# Shaping a minibinder against a response regulator receiver protein

The target is a response regulator receiver protein from Pseudomonadota: MSKVQSILIVDDDEHCIELLRLALNAAGAVSILAETESEIAANHIMSNPIDLVVLDIKMPKVNGFDVLKQLRGEGDKTPVIMLSGSSYQQDIDRAYQLGCNSYFEKPGSLDDYRKFATCLVEYWSTGYVPIGA

The starting design is a 93-residue minibinder: SRSSRRAFLRAIAARMSFKEIKEYIRNNALSDDDIMELIFKIMMRNKDNDRESLEEIIELLKEALALVNNPEDREFLRRFLRIYQRRLKKASQ

Computed backbone of the complex, before any changes:
């Protein structure tokens, strides 16, 4: 039985949200939520029982680094998986310094989105998540 | 080979217009996977909400839906078709 029950996708792009939603559903995820408004994303995570966050970096106004920084600045330990169009080492290093749990480049094909979703569900179904996330 | 075909499809999807992609799909006996790869690349390349772009994407998704048999791929196509149709209705107001 999976310990992760709710996954929040934070991305301003409806395409990416629906891609992930479809792939995660097919992989067996039970609750998939979305937040398109990056400026309220940290509050959404902290105010709700979110077990895992998939967080895009490039968003208008408040980017993914800002959301992550806000979360960790408030002491929130919810696991955060960065999903970014960037594979620059500087961006990867910055995300980990800010306290992400993992960093993935956005998949380049539908098959790779499906593989990512399967790996994510299988990995987190066996892990422990922080209480109060 | 599958690897060579996937590389070719990625290359043409990066440079071809909607019209050219539509003709390519019509004139070649592509597998469901190849069609979906082209559709995915075009969708990710073209995120504009203008009327012309939306009309072109909608037509392309309808063409793909007429050819694709895999149920999971058909669900992908149907969901995005609904999203684009909704956007087109708003762009027409």
């Amino acid at each position: 039985m999976s310990k992760v029950q709710s996954i929040l996708i934070v991305d301003d792009d409806e395409h990416c949200i629906e891609l992930l939603r479809l792939a995660l559903n097919a992989a067996g995820a039970v609750s998939i939520l979305a937040e398109t408004e990056s400026e309220i994303a940290a509050n959404h995570i902290m105010s709700n029982p979110i077990d895992l966050v998939v967080l895009d970096i490039k968003m208008p106004k408040v980017n993914g680094f800002d959301v992550l920084k806000q979360l960790r600045g408030e002491g929130d330990k919810t696991p955060v998986i960065m999903l970014s169009g960037s594979s620059y080492q500087q961006d990867i290093d910055r995300a980990y310094q800010l306290g992400c749990n993992s960093y993935f480049e956005k998949p380049g094909s539908l098959d790779d989105y499906r593989k990512f979703a399967t790996c994510l569900v299988e990995y987190w179904s066996t892990g422990y998540v922080p209480i109060g996330a | 080979s599958r690897s060579s075909r996937r590389a070719f499809l990625r290359a043409i999807a990066a440079r071809m217009s909607f019209k050219e992609i539509k003709e390519y799909i019509r004139n070649n006996a592509l597998s469901d996977d190849d069609i979906m790869e082209l559709i995915f690349k075009i969708m990710m390349r073209n995120k504009d909400n203008d009327r012309e772009s939306l009309e072109e994407i909608i037509e392309l998704l309808k063409e793909a839906l007429a050819l694709v048999n895999n149920p999971e791929d058909r669900e992908f196509l149907r969901r995005f078709l609904r999203i684009y149709q909704r956007r087109l209705k708003k762009a027409s107001q």

The site on the target includes helical residues Glu14, His15, Glu18, Leu19, Leu22, Leu110, Asp111, Tyr113 and Arg114, and loop residues Asp13, Gly108 and Ser109. The binder meets it mainly through helices 3 and 5. Every structure and effect on binding here comes from prediction, not measurement.

Each round makes replacements in the binder and is compared with the baseline, the best design so far. The residues named as contact partners belong to the target.

## Helices 3 and 5

Round 1. What do p.Asp73Gln, p.Ile83His and p.Tyr84Asn do together? Asp73 forms a salt bridge with Arg114, Ile83 rests on Glu14 and Glu18, and Tyr84 packs against and hydrogen-bonds to His15.

Result: Predicted binding is much weaker, with no reliable pose. Losing a charge pair and nonpolar surface may both matter, but the effects cannot be separated.

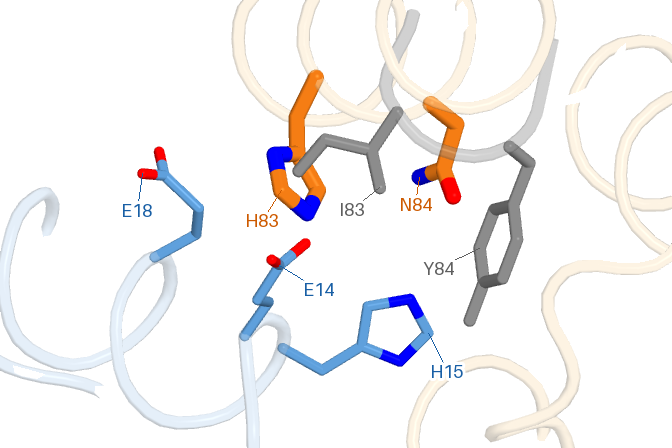
p.Ile83His and p.Tyr84Asn near target Glu14, His15 and Glu18, with old side chains gray, new ones orange and target residues blue. Dashes in these pictures mark polar contacts in a single prediction; the discussion ignores those that don't recur across predictions.

Round 2. How does p.Glu72Trp fare? Glu72 touches Ala26 and Arg114, forming a salt bridge with the latter.

Result: Computed binding hardly changes, and the baseline stays. Trp72 lies against Leu22, Leu110 and Arg114, so either packing compensates or the salt bridge contributes little.

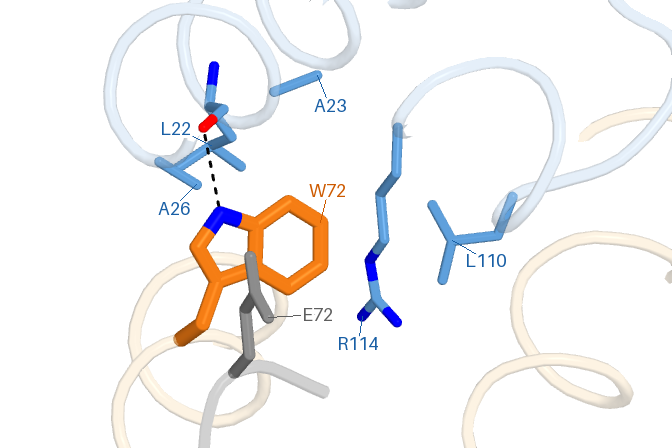
p.Glu72Trp with target Leu22, Leu110 and Arg114.

Round 3. What follows from p.Phe40Pro? The Phe40 ring sits among Leu19, Gly108, Ser109, Leu110 and Tyr113.

Result: The replacement is predicted to destabilize the complex severely, and the binder's placement becomes uncertain. Proline probably both vacates this largely nonpolar patch and distorts helix 3.

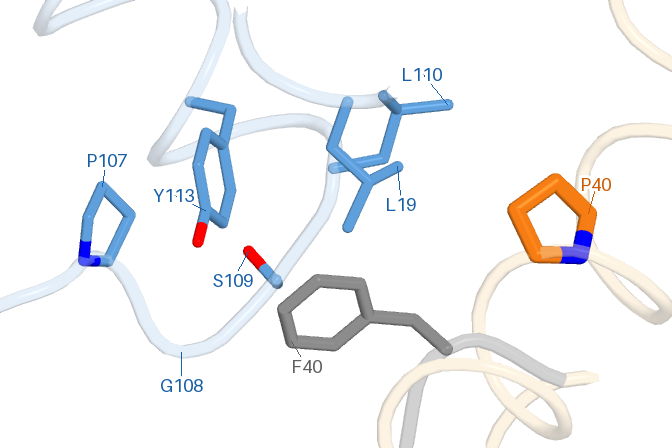
p.Phe40Pro with target Leu19, Leu110 and Tyr113.

Round 4. What about p.Arg79Leu? Arg79 pairs with Glu18 and leans on Leu22.

Result: Computed binding goes down, and no dependable pose emerges. Leucine could suit Leu22 but cannot pair with an acid, suggesting that the charge matters.

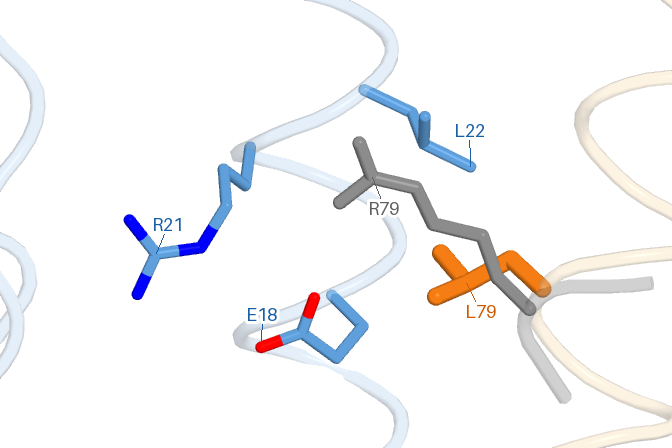
p.Arg79Leu with target Glu18, Arg21 and Leu22.

Round 5. How does p.Glu72Tyr compare? It again replaces the glutamate that touches Ala26 and pairs with Arg114.

Result: Predicted binding is about level, so Glu72 stays. Tyr72 contacts only Ala26, which suggests that the salt bridge is dispensable.

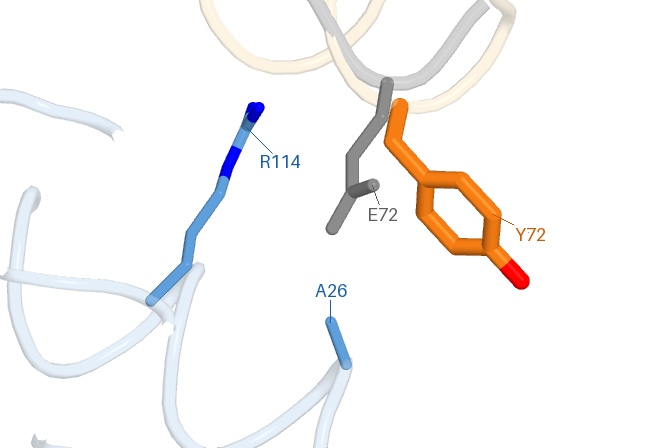
p.Glu72Tyr with target Ala26 and Arg114.

Round 6. What does p.Met44Ile do? Met44, on helix 3, lies across His15 and Leu19.

Result: It is predicted to impair binding greatly, leaving no trustworthy pose. Isoleucine is also hydrophobic, but its shorter, branched side chain may not follow the surface as flexible methionine does.

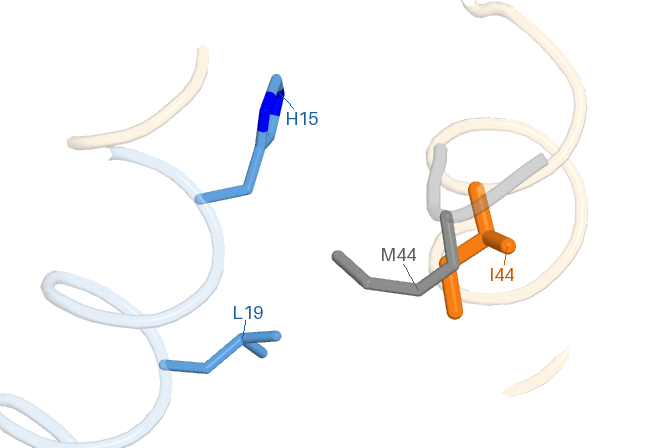
p.Met44Ile with target His15 and Leu19.

Round 7. What comes of p.Glu37His, p.Met44Leu and p.Arg87Tyr? Glu37 grazes Ser109 and Leu110, Met44 covers His15 and Leu19, and Arg87 pairs with Glu14.

Result: Computed binding falls sharply, and the pose is unresolved. Losing Met44 is a plausible cause after round 6, though this combination does not isolate it.

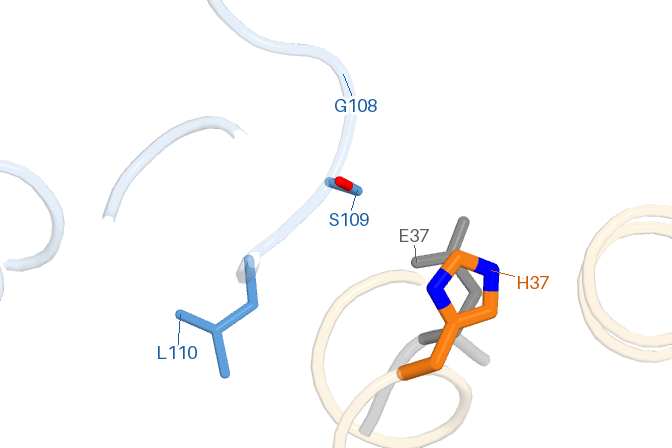
p.Glu37His with target Gly108, Ser109 and Leu110.

## Around target Glu14 and His15

Round 8. What is the effect of p.Met43Leu, p.Ile83Leu and p.Lys90Arg? Met43 touches His15, Ile83 touches Glu14 and Glu18, and Lys90 has no stable partner.

Result: The set is predicted to improve binding and becomes the baseline. Leu43 makes a backbone hydrogen bond with His15, Leu83 rests on Glu14, and Arg90 just reaches Glu14. Leucine favors helices and arginine suits an acidic neighbor, but no single replacement can take the credit.

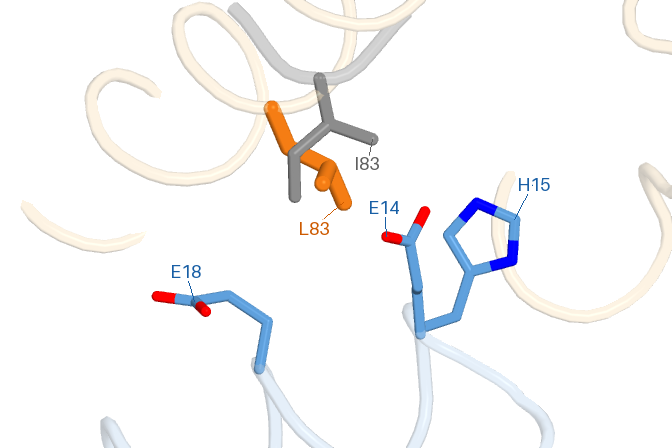
p.Ile83Leu with target Glu14, His15 and Glu18.

Round 9. What happens with p.Asn49Ala? Asn49 sits in a binder loop and makes no lasting contact with the target.

Result: Predicted binding is stronger, and Ala49 joins the baseline. It has no steady contact either. Binder Lys47 now packs against Asp13 and His15, while binder Leu43 and Arg87 lose hydrogen bonds to His15. The effect is probably indirect, perhaps through loop shape.

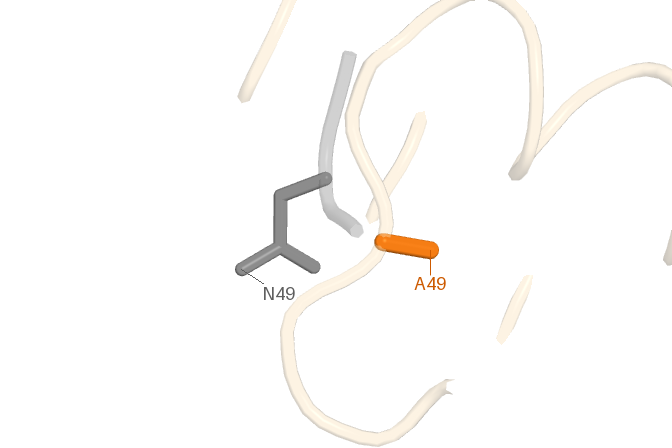
p.Asn49Ala, with the old binder laid onto the new pose and no target residue close enough to draw.

## The target's leucine patch and its rim

Round 10. What does p.Phe76Leu change? Phe76, on helix 5, contacts Leu19, Leu22 and Leu110.

Result: Computed binding drops, so Phe76 stays. Leu76 reaches the same leucines but presumably fills the space between them less well. Among other shifts, binder Glu72 stops packing against Ala26 and Arg114.

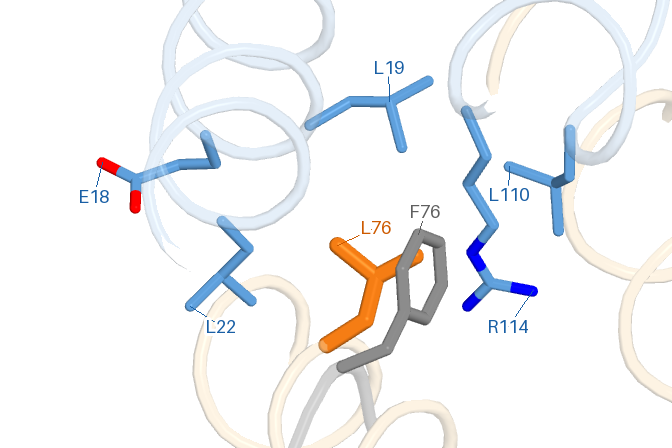
p.Phe76Leu with target Leu19, Leu22 and Leu110.

Round 11. How do p.Arg6Phe, p.Leu43Lys and p.Arg79Ala fare? Arg6, on helix 1, pairs with Asp111, and Leu43 brushes His15. Arg79 pairs with Glu18 and touches Leu22, close to the like charge of Arg21.

Result: They are predicted to destabilize the complex greatly, and no credible pose remains. Losing the arginine salt bridges may contribute, consistent with round 4, but individual effects are unknown.

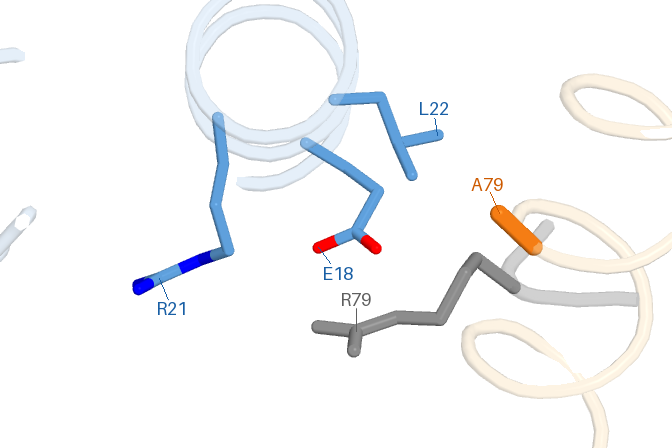
p.Arg79Ala with target Glu18, Arg21 and Leu22.

Round 12. What results from p.Glu75Tyr? Glu75 only skims Leu22.

Result: Predicted binding is weaker, and the replacement is dropped. Tyr75 packs against Leu22, and binder Arg87 regains its hydrogen bond to His15, so the contacts do not explain the decline.

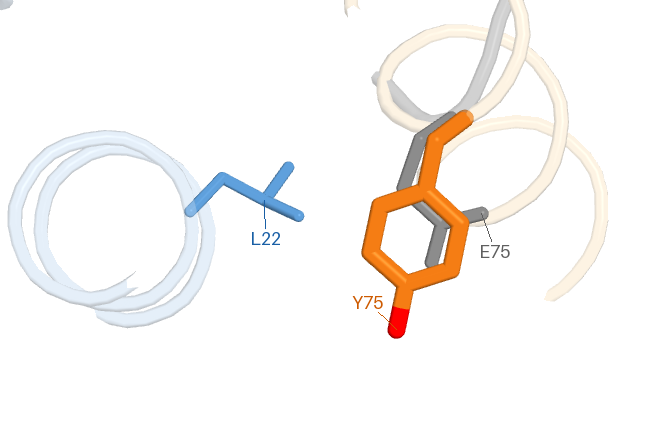
p.Glu75Tyr with target Leu22.

Round 13. What does p.Glu72Arg do? It reverses the charge of the residue that touches Ala26 and pairs with Arg114.

Result: Computed binding holds roughly steady, and the baseline is unchanged. Arg72 lies against Arg114 despite their like charges. With tryptophan and tyrosine also tolerated, this position seems to need no particular charge.

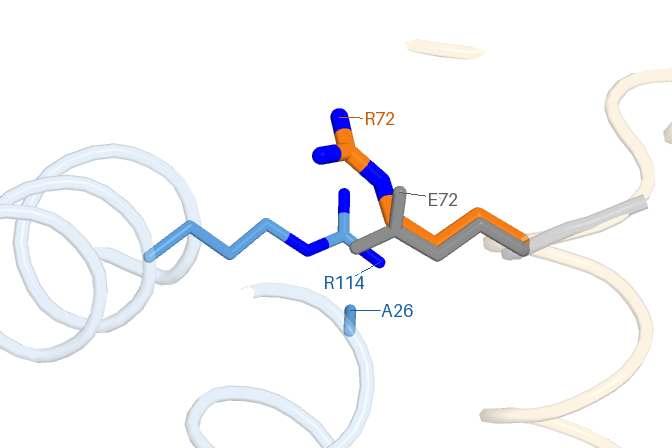
p.Glu72Arg with target Ala26 and Arg114.

Round 14. What comes of p.Met36Ala? Met36, on helix 3, rests against Leu110.

Result: Computed binding goes up greatly, making this the baseline. Ala36 scarcely reaches Leu110. Binder Glu75 now packs against Leu22, and binder Glu72 trades its packing for a backbone hydrogen bond with Arg114, while binder Lys41 loses its bond to the Gly108 backbone. Removing bulk may let the helices settle more comfortably on the target.

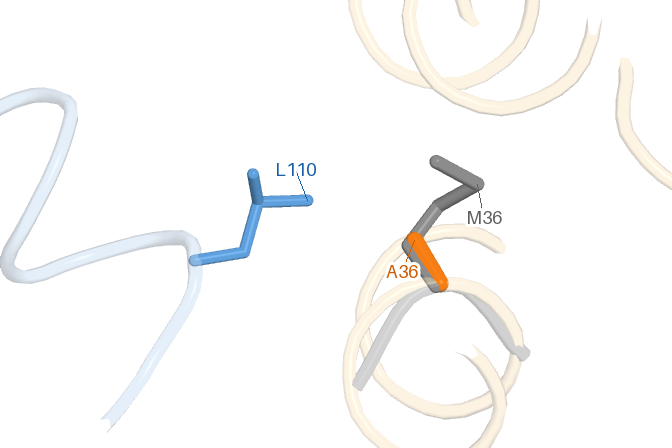
p.Met36Ala with target Leu110.

Round 15. How does p.Phe76Leu behave with Ala36 present? Phe76 still contacts Leu19, Leu22 and Leu110.

Result: It is again predicted to impair binding and is not kept. Leu76 retains those partners, but binder Phe40 loses Gly108 and Ser109, and binder Glu37 loses a hydrogen bond to the Asp111 backbone. Despite new contacts elsewhere, the larger ring appears to seat the binder better.

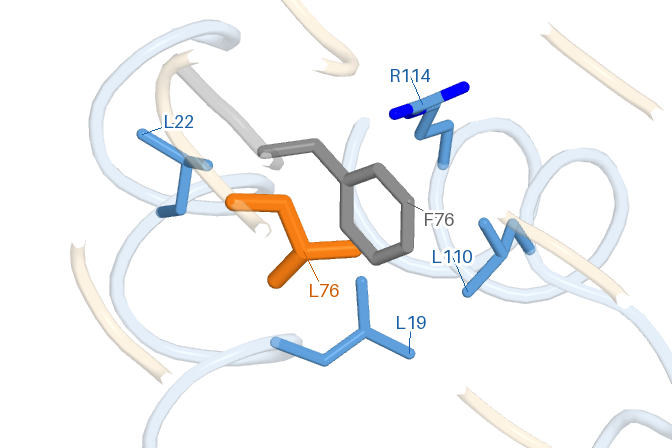
p.Phe76Leu with target Leu19, Leu22, Leu110 and Arg114.

## Along the target helix bearing Glu14 and Leu22

Round 16. What do p.Glu75Trp, p.Phe80Lys and p.Arg90Lys do together? Glu75 touches Leu22, Phe80 covers His15, Glu18 and Leu19, and Arg90 now forms a salt bridge with Glu14.

Result: Predicted binding is far weaker, without a convincing pose. Putting a charge where a ring met Leu19 could be costly, though the other replacements may share the blame.

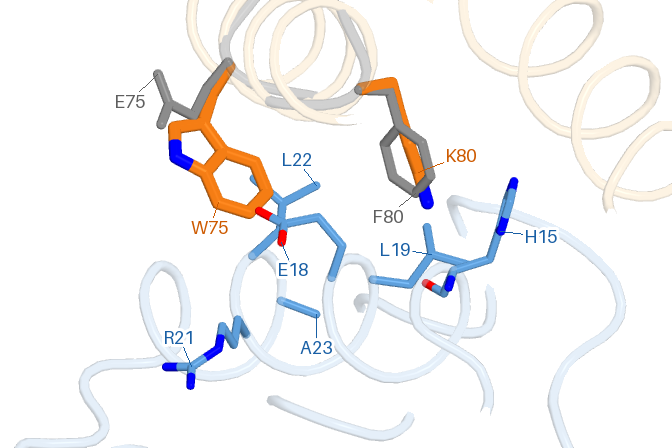
p.Phe80Lys and p.Glu75Trp laid onto the earlier design's pose, with target His15, Glu18, Leu19 and Leu22.

Round 17. What follows from p.Arg87Leu? Arg87 lies against Glu14 and forms a salt bridge with it.

Result: Computed binding is essentially unchanged, and Arg87 stays. Leu87 only grazes Glu14 and His15. Binder Arg90, which also pairs with Glu14 in the baseline, may make this salt bridge redundant.

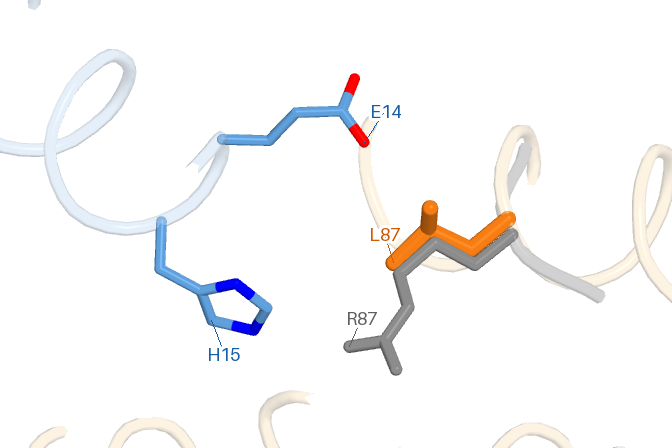
p.Arg87Leu with target Glu14 and His15.

Round 18. What if p.Lys62Glu and p.Val68Ala accompany p.Arg87Leu? Lys62, on helix 4, and Val68, in a loop, have no steady target contact, whereas Arg87 pairs with Glu14.

Result: Predicted binding stays about the same, and none is kept. Glu62 and Ala68 gain no partners, and Leu87 again brushes Glu14 and His15. The added replacements seem to matter little.

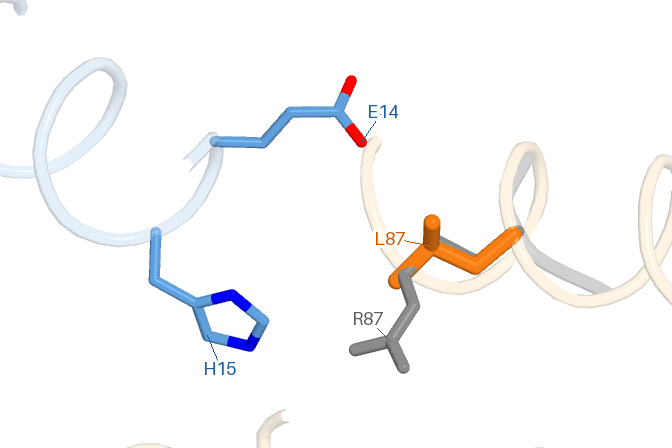
p.Arg87Leu in this combination, with target Glu14 and His15.

Round 19. How does p.Leu43Trp fare? Leu43 makes only slight contact with His15.

Result: It is predicted to destabilize the complex, so Leu43 stays. Trp43 reaches His15, Cys16 and Leu19, but binder Met44 loses His15 and Leu19, and binder Lys47 stops packing against Asp13. The bulky ring probably displaces a better-fitting neighbor.

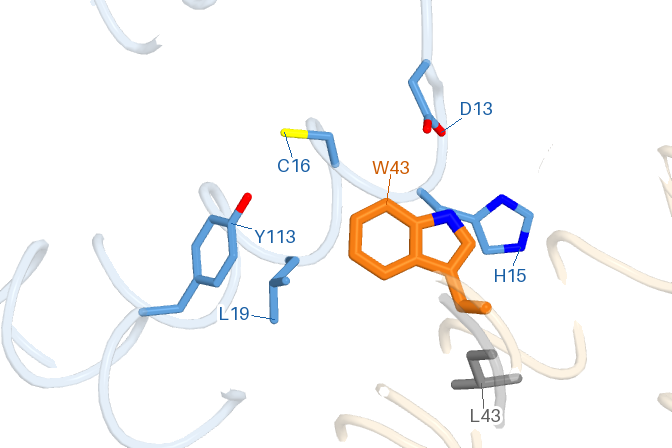
p.Leu43Trp with target Asp13, His15, Cys16 and Leu19.

## What the target wants

The best design is the round 14 baseline, carrying p.Met36Ala, p.Met43Leu, p.Asn49Ala, p.Ile83Leu and p.Lys90Arg. Its modelled interface is confident, and its predicted binding is much stronger than the starting design's.

Its sequence is: SRSSRRAFLRAIAARMSFKEIKEYIRNNALSDDDIAELIFKILMRNKDADRESLEEIIELLKEALALVNNPEDREFLRRFLRLYQRRLKRASQ

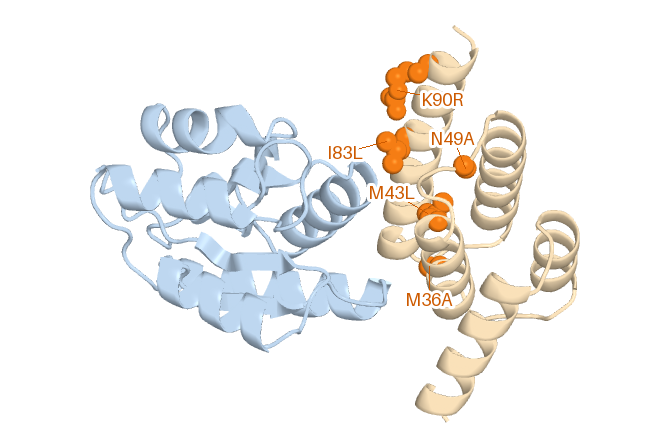
The whole final complex, with the target pale blue, the binder pale orange and side chains that differ from the start as orange spheres.

The predictions favor a hydrophobic center over target His15, Leu19, Leu22 and Leu110, with phenylalanine at binder positions 40 and 76 and flexible methionine at 44. Binder Phe80 and Tyr84 add aromatic cover, though neither is tested alone.

Around that center, the favored design pairs binder Arg79 with Glu18, Arg6 with Asp111, Lys47 with Asp13, Asp73 with Arg114, and Arg87 and Arg90 with Glu14. Arg79 has the most direct support, while position 87 accepts leucine and position 72 accepts aromatic or oppositely charged residues.

The predictions also favor alanine at binder positions 36 and 49, and Leu43, Leu83 and Arg90 as a set. They argue against proline at 40, isoleucine at 44, leucine at 76 or 79, and large rings at 43 or 75, where extra contact comes with weaker computed binding.